# An antibody interface across the helix and strands of a DUF2188 domain

The site on this DUF2188 domain-containing protein from Archangium poses a problem of mixed chemistry. A helix bearing arginines and histidines lies beside strands and a loop that combine acidic and hydrophobic side chains, and one antibody Fv has to complement both surfaces.

Target sequence: MSLAIRKESELREVEEATGRRWVIVAADGKGWYVRLEGRRGLDRFPNVTQAIHRGRRLAHQHKPSGLVVRYTDGEEEESCYEPAVSP

Starting Fv: VH: EVQLVQSGAEVKKPGSSVKVSCKASGGSFSDYLFSWVRQAPGQGLEWMGGIIFGLGETNYAQKFQGRVTITADESTSTAYMELSSLRSEDTAVYYCARQNVGSDNDNDNVVSWGQGTLVTVSS VL: NFMLTQPHSVSESPGKTVTISCTRSSGSIGRYDLYWYQQRPGSAPTTVIYRDKKRPSGVPDRFSGSIDSSSNSASLTISGLKTEDEADYYCQSLLSIKSPWVFGGGTKLTVL

Modelled complex:
């Protein structure tokens, strides 16, 4: 997956093609927020640690999923979460 | 105030393994990050890896990938670190540290440290 | 990857003020929360600053933390130095969203 900044419409297209749900963590003028693609509303947090953890929790709950963090310096990180596969 | 109590000092031979425990006291403890940090004599702090209670997600420092295993028993609020294929340069004090990563309260982000566990690797 | 660089040692007289720097080599110092730890000889580390500038309960207000975006660094300032402040001090930040911790190399504070 590219490290480029992702728009909402691009994430919806990827979800439809792969069945993957995306969680976005980013900051705006009001602090940090967490959103799950396809759900209305945002969860808000005063710091990046809390926001990322909520994002991790959502990603674990909605596998197969992805977590994208967009930092205030323009950098972006992403991670993918897959369902467990029993041997 | 949370206390982290670690298992006692150990003397090990090269090639063996060690497993150190870290027990947290008090309340409900889901969504805590437990990190393992070591300090060789006269050296600085070196992060080895960590586990998030509640999620089971683990991450290891590249240097220790393949030799370290970090696990948790949430029912006893205990984290474990096992380091295999021990060498003399693994002689160090091993610390656990805990941070509440799931709380909505900013004050809960304080990191607490265990007392340390000396592991000596010698022939 | 990035490094956190601290001076190896600093010294100052009792009652004076010292500042310990922590400079991030790449990426913004403000990207993740920054922590400071005190370690007295023979003891475990203890947290003296969390989230850049906050003090845990029991840490005196003569300990303060700051961030300087222009130099991409954090600072720990200790005013009214006491002999009991003689210790090693470490800054700490994160590497990535998977929460790898990165420590500075540590600074030995001597109170003369």
């Amino acid at each position: 997956m590219s490290l480029a900044i992702r728009k909402e419409s691009e994430l919806r297209e990827v979800e439809e093609a792969t069945g993957r749900r995306w969680v976005i963590v980013a900051a705006d003028g009001k602090g940090w927020y967490v959103r799950l693609e396809g759900r209305r509303g945002l969860d808000r947090f005063p710091n990046v640690t809390q926001a990322i953890h909520r994002g991790r929790r959502l990603a674990h709950q909605h596998k197969p999923s992805g977590l994208v963090v967009r930092y205030t310096d323009g950098e972006e990180e992403e991670s993918c979460y897959e369902p467990a596969v029993s041997p | 105030e949370v206390q982290l109590v670690q298992s006692g000092a150990e003397v090990k031979k090269p090639g063996s393994s060690v497993k150190v425990s870290c027990k947290a006291s008090g309340g409900s403890f889901s969504d805590y990050l437990f990190s393992w940090v070591r300090q060789a004599p006269g050296q600085g702090l070196e992060w080895m890896g960590g586990i998030i209670f509640g999620l089971g997600e683990t991450n290891y420092a590249q240097k220790f990938q393949g030799r370290v295993t970090i696990t948790a028993d949430e029912s006893t609020s205990t984290a474990y670190m096992e380091l295999s294929s021990l060498r003399s340069e693994d002689t160090a004090v091993y610390y656990c540290a805990r941070q509440n990563v799931g709380s909505d309260n900013d004050n809960d982000n304080v990191v607490s440290w265990g007392q340390g566990t000396l592991v000596t690797v010698s022939s | 990857n990035f490094m956190l660089t601290q001076p190896h040692s600093v010294s100052e007289s009792p009652g004076k003020t010292v500042t310990i720097s922590c400079t991030r080599s790449s990426g913004s110092i403000g990207r993740y929360d920054l922590y400071w730890y005190q370690q007295r000889p023979g003891s475990a580390p203890t947290t003296v600053i969390y989230r850049d500038k906050k003090r845990p309960s029991g840490v005196p207000d003569r300990f303060s933390g700051s961030i300087d975006s222009s130099s991409n660094s954090a600072s720990l300032t200790i005013s009214g130095l006491k002999t009991e402040d003689e210790a090693d001090y470490y800054c700490q930040s994160l590497l990535s969203i998977k929460s790898p911790w990165v420590f500075g190399g540590g600074t030995k504070l001597t109170v003369l």

All structures here are predicted, and the binding outcomes are computed from them rather than measured. Antibody residues carry H: or L: for the heavy or light chain and are numbered sequentially along each. Unprefixed residues, such as the histidine H53, belong to the target. Each round is compared with the parent sequence, the best design up to that point.

## The helical face and its flanks

In round 1, E to D at position H:57 with G to D at H:102 makes predicted binding weaker. H:E57 forms a salt bridge with R56 and a hydrogen bond to H60, while H:G102 grazes H53. The shorter acid may lose reach, or replacing glycine may strain the loop, but the variant cannot be placed reliably. Neither mutation is kept.

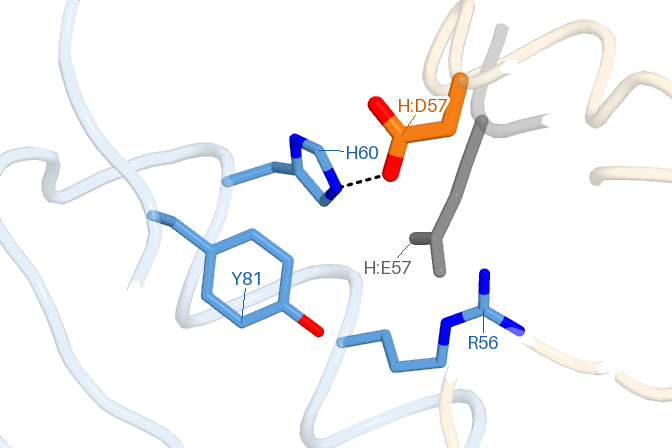
E to D at H:57 near R56, H60 and Y81, with the old side chain gray, the new one orange and target residues blue. The close-ups each come from a single predicted structure, whose polar contacts are dashed; the text goes by what most predictions agree on, which may be fewer bonds.

For round 2, V to L at H:101 with S to P at L:99, we expect far stronger binding. Valine rests against T49 and H53, leucine against H53 alone. Proline gives up serine's hydrogen bond to R56, whose backbone partner switches from L:I97 to L:S96. Since other contacts are also lost, better fit or a stiffer loop may explain the gain. This variant becomes the parent sequence.

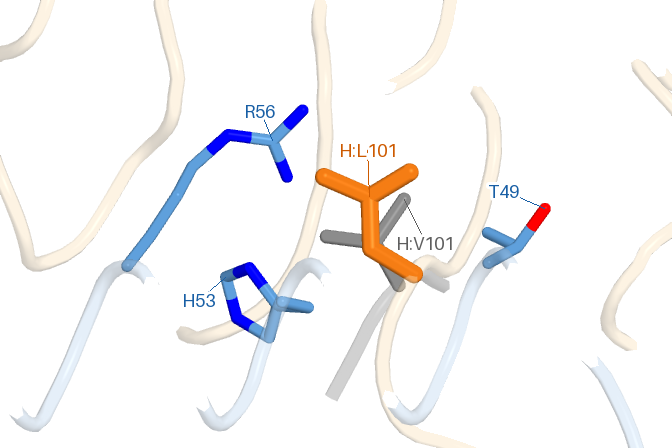
V to L at H:101, with T49, H53 and R56.

With D to Q at H:104 and Y to F at L:32, the round 3 variant is predicted to bind much like its parent. Glutamine turns a slight contact with Q50 into a backbone hydrogen bond and reaches F45. Phenylalanine stays against Y71 but lacks the hydroxyl that bonds to E77. These effects may cancel, and the parent stands.

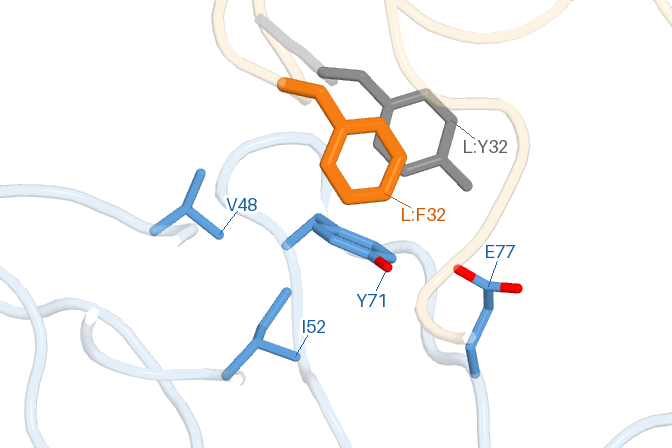
Y to F at L:32, with V48, I52, Y71 and E77.

In round 4, E to F at H:57 with L to T at H:101 makes modelled binding far weaker. Phenylalanine cannot reproduce glutamate's hydrogen bond to H60, and threonine offers H53 less nonpolar surface than leucine. Either could contribute, but no dependable complex emerges, and both are dropped.

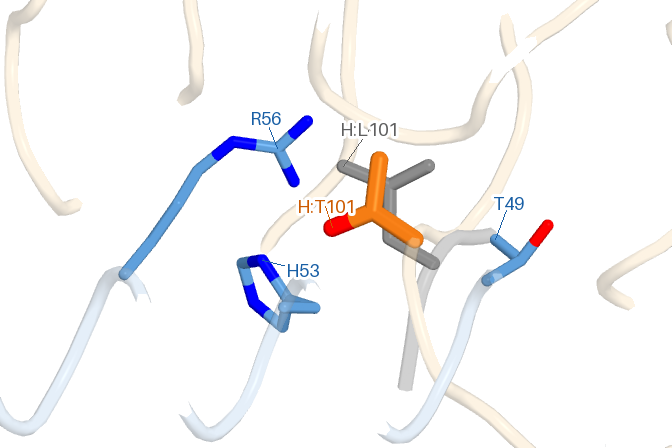
L to T at H:101, overlaid on the parent's pose beside T49, H53 and R56.

## The acidic loop and the Q50 edge

For round 5, D to P at H:31 with S to Y at L:28, expected binding is far weaker. Proline removes the carboxylate available to hydrogen-bond with H53, while tyrosine adds bulk where a small serine meets D73. The variant's placement is uncertain, so any crowding is conjecture. The parent is retained.

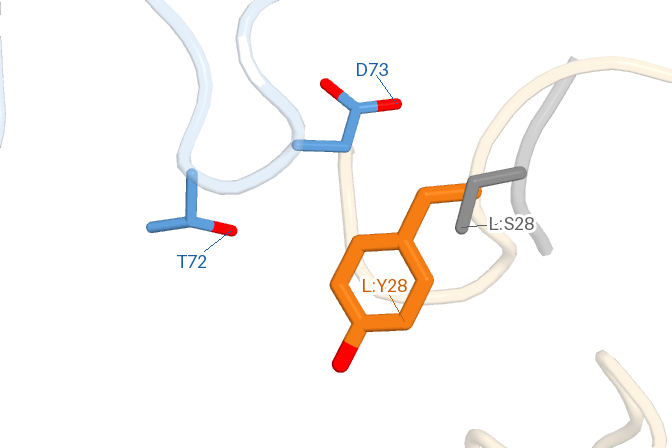
S to Y at L:28, with T72 and D73.

Carrying S to T at H:103 and R to L at L:31, the round 6 variant is predicted to bind far more loosely and is discarded. H:S103 bonds to Q50 through backbone, whereas L:R31 lies against Y71 and E75 and pairs with the charge of D73. Losing that salt bridge is a plausible cost, though there is no reliable model to confirm it.

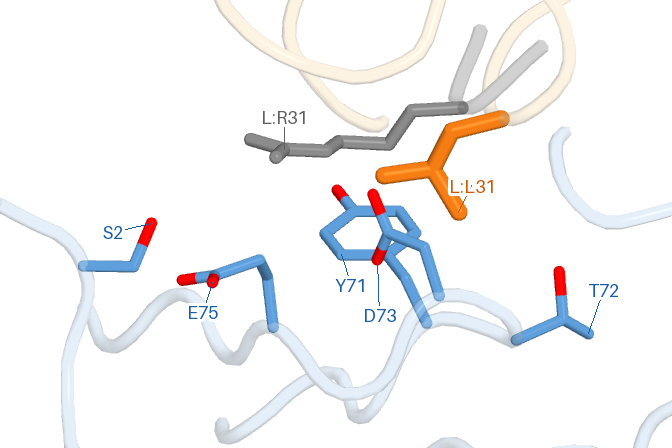
R to L at L:31, overlaid on the parent's pose beside Y71, D73 and E75.

In round 7, S to Y at H:103 with S to R at L:28 weakens predicted binding. Tyrosine retains the backbone bond to Q50 and reaches F45, and arginine adds a salt bridge to the existing D73 contact. These apparent gains do not explain the decline, and neither mutation is kept.

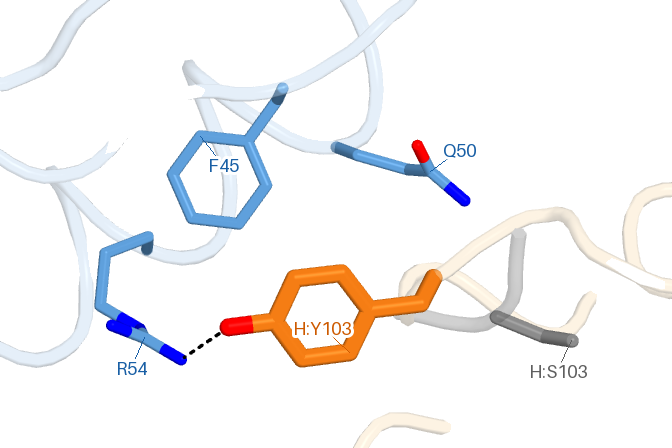
S to Y at H:103, with F45, Q50 and R54.

## CDR-L3 and CDR-H3

For round 8, L to V at L:95 with P to G at L:100, we expect stronger binding. Neither position contacts the target steadily before or after, but L:I97 regains its backbone hydrogen bond to R56. This suggests an indirect effect through the shape of CDR-L3. Both mutations enter the parent sequence.

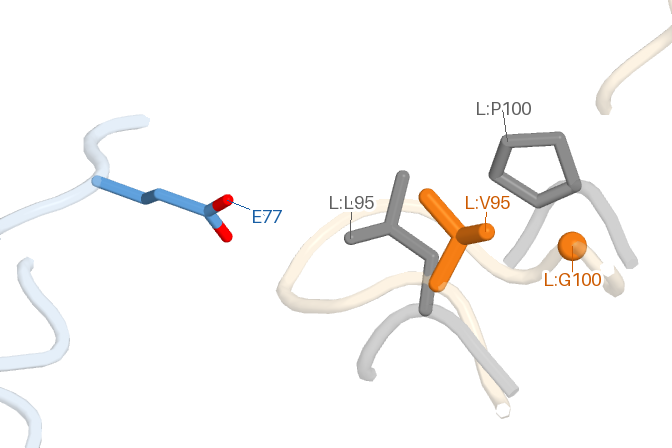
L to V at L:95 and P to G at L:100, with E77.

With L to S at H:101 and L to I at L:94, the round 9 variant is modelled as binding far more loosely. Serine still touches H53 and adds a hydrogen bond to it, but H:D31 loses its own. Isoleucine firms up a marginal T49 contact. A small polar group may be a poor substitute for leucine's nonpolar surface, and the pair is dropped.

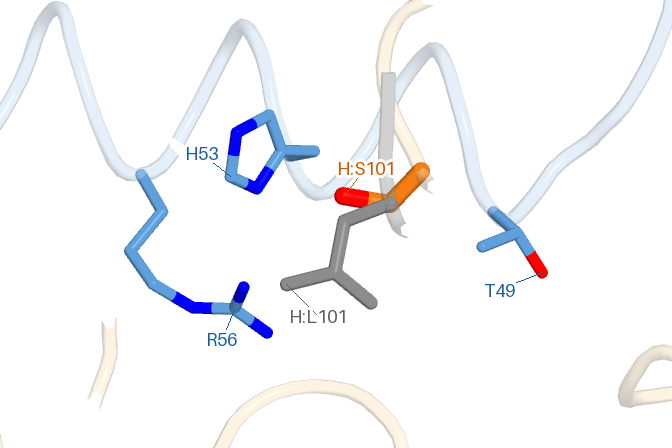
L to S at H:101, with T49, H53 and R56.

In round 10, S to N at H:103 with V back to L at L:95 makes predicted binding stronger. Asparagine, like serine, only brushes Q50, and L:95 still has no steady contact. The gains appear elsewhere: H:E57 meets Y81 and hydrogen-bonds to it, and L:Y32 bonds to Y71, suggesting a subtle repositioning. Both mutations are carried forward.

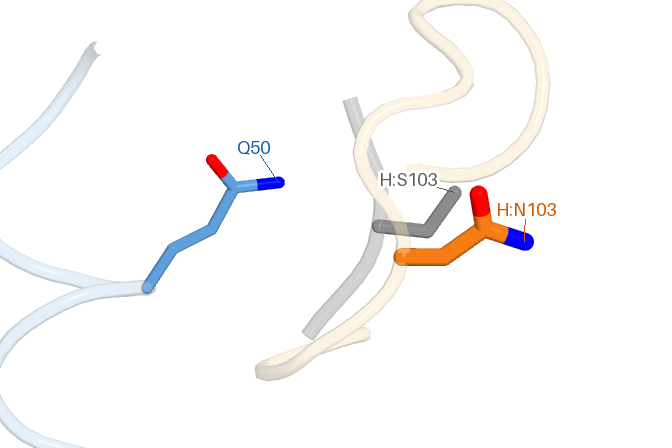
S to N at H:103, with Q50.

For round 11, D to T at H:104 with P to S at L:99, we expect weaker binding. Threonine loses a faint Q50 contact, serine skims R56 as proline does, and H:N109 gains a hydrogen bond to N47. The result fits a structural role for proline without isolating it. The parent is unchanged.

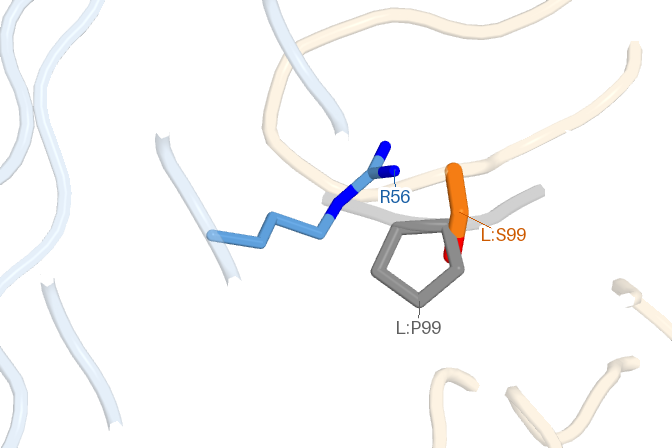
P to S at L:99, with R56.

## Packing along the helix and at CDR-L1

Given L to I at H:55 and N to P at H:100, the round 12 variant is predicted to bind like its parent, which stays. Isoleucine keeps R56 and H60 while exchanging R57 for H53, and proline loses only a glancing T49 contact. Either aliphatic isomer appears able to cover this stretch of helix.

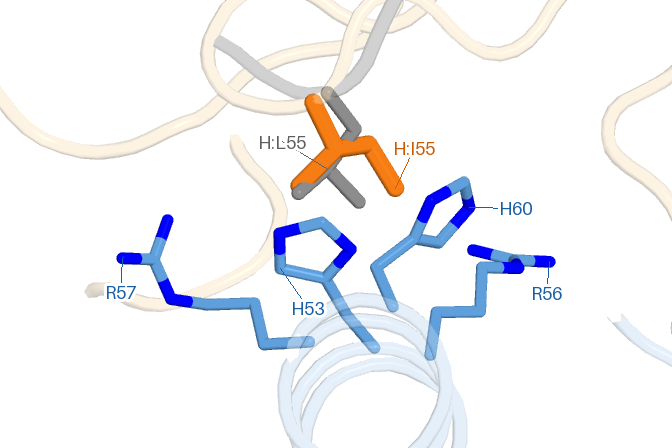
L to I at H:55, with H53, R56, R57 and H60.

In round 13, G to R at L:27 with S to L at L:28 leaves computed binding about the same. Glycine grazes D73, and arginine extends this loose contact to E75 and E77 without forming a salt bridge. Leucine stays against D73 but loses the backbone hydrogen bond. Nearby positive charge may offer little without direct pairing, and neither mutation is adopted.

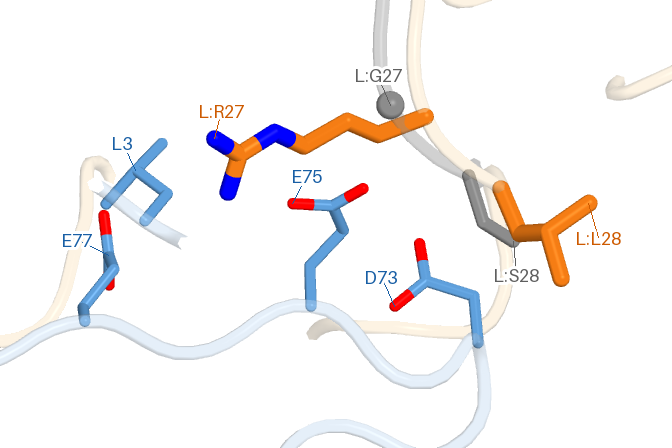
G to R at L:27 and S to L at L:28, with D73, E75 and E77.

For round 14, L to V at H:101 with L to G at L:94, expected binding is on par with the parent's. Valine touches T49 as well as H53, while glycine loses a slight T49 contact. L:Y32 gains packing against V48 and I52, and L:P99 against R56. A smaller hydrophobe thus seems adequate at H:101 in this setting, but the parent remains.

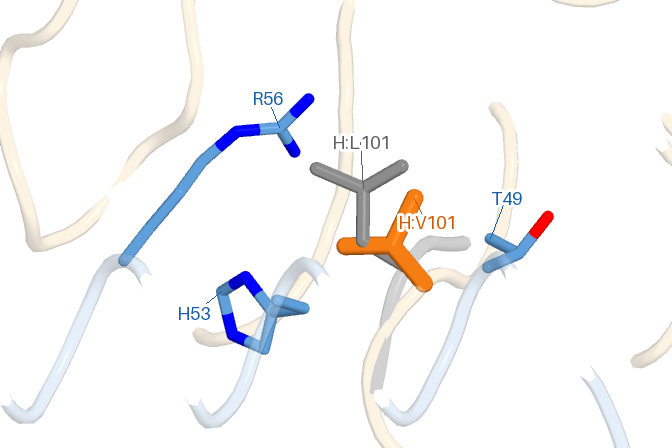
L to V at H:101, with T49, H53 and R56.

With I to Q at H:52 and L to T at H:101, the round 15 variant is predicted to bind far more loosely and is set aside. Glutamine trades packing against R56 for contact with H53 and hydrogen bonds to both. Threonine touches T49 and H53, as the similarly shaped valine does. The helix may favor nonpolar cover because burying polar groups costs them their hydration.

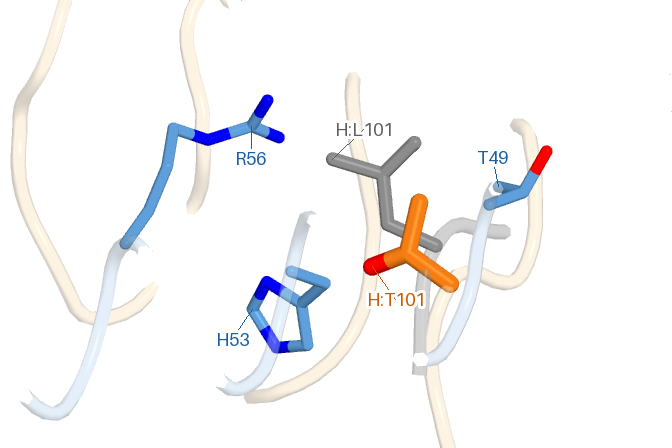
L to T at H:101, with T49, H53 and R56.

In round 16, N to Y at H:100 with L to I at L:94 makes essentially no difference to predicted binding. Both original residues only skim T49, as isoleucine still does, while tyrosine finds no steady partner. These positions appear peripheral, and the parent is kept.

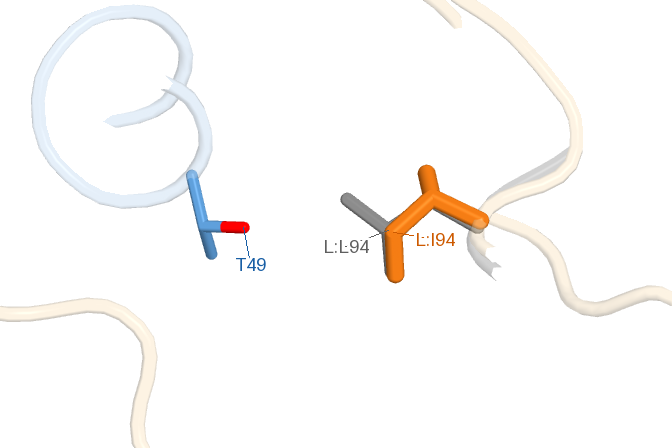
L to I at L:94, with T49.

For round 17, I to T at H:52 with R to P at L:31, we expect far weaker binding. Threonine reduces the nonpolar surface available to R56, and proline removes the side chain that spans Y71, E75 and D73. Both surfaces may suffer, although the variant has no trustworthy bound model. Neither mutation is retained.

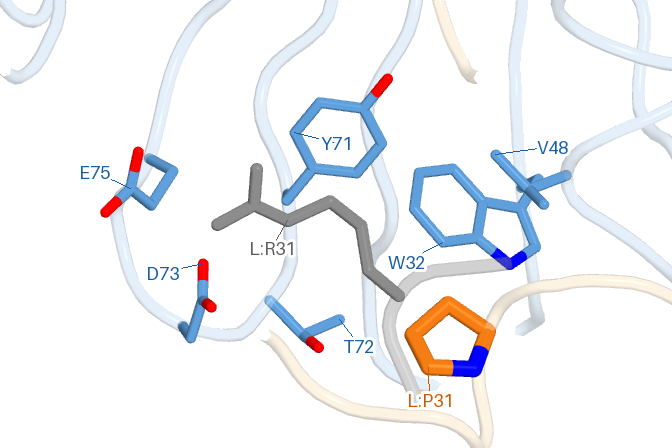
R to P at L:31, with Y71, T72, D73 and E75.

## The whole interface

The best design is the round 10 variant, predicted to bind far more strongly than the start through a confidently modelled interface. It carries V to L at H:101, S to N at H:103, S to P at L:99 and P to G at L:100.

Final Fv: VH: EVQLVQSGAEVKKPGSSVKVSCKASGGSFSDYLFSWVRQAPGQGLEWMGGIIFGLGETNYAQKFQGRVTITADESTSTAYMELSSLRSEDTAVYYCARQNLGNDNDNDNVVSWGQGTLVTVSS VL: NFMLTQPHSVSESPGKTVTISCTRSSGSIGRYDLYWYQQRPGSAPTTVIYRDKKRPSGVPDRFSGSIDSSSNSASLTISGLKTEDEADYYCQSLLSIKPGWVFGGGTKLTVL

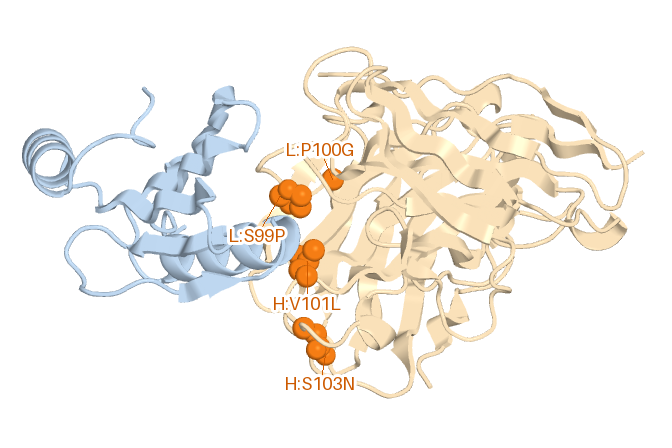
The final complex, with the target pale blue, the binder pale orange and side chains that differ from the start as orange spheres.

Because mutations come in pairs, preferences at single positions remain inferences. Along the helix, the predictions favor aliphatic side chains: leucine or valine at H:101 against H53, isoleucine at H:52 against R56, and leucine or isoleucine at H:55. Acids border this patch, with H:D31 engaging H53 and R57, H:E57 reaching H60 and Y81, and L:D33 bonding to T49.

Across the strands and acidic loop, they favor arginine at L:31 for D73 and an aromatic ring at L:32 for Y71. L:I97, never varied, covers L67 and V69 and makes backbone bonds to R56 and E77, in a loop that L:P99 and L:G100 may help shape. The predictions argue against polar replacements at H:52 and H:101, removing the charges at H:31 and L:31, and shortening or removing the acid at H:57. Extra hydrogen bonds or salt bridges alone do not ensure stronger predicted binding.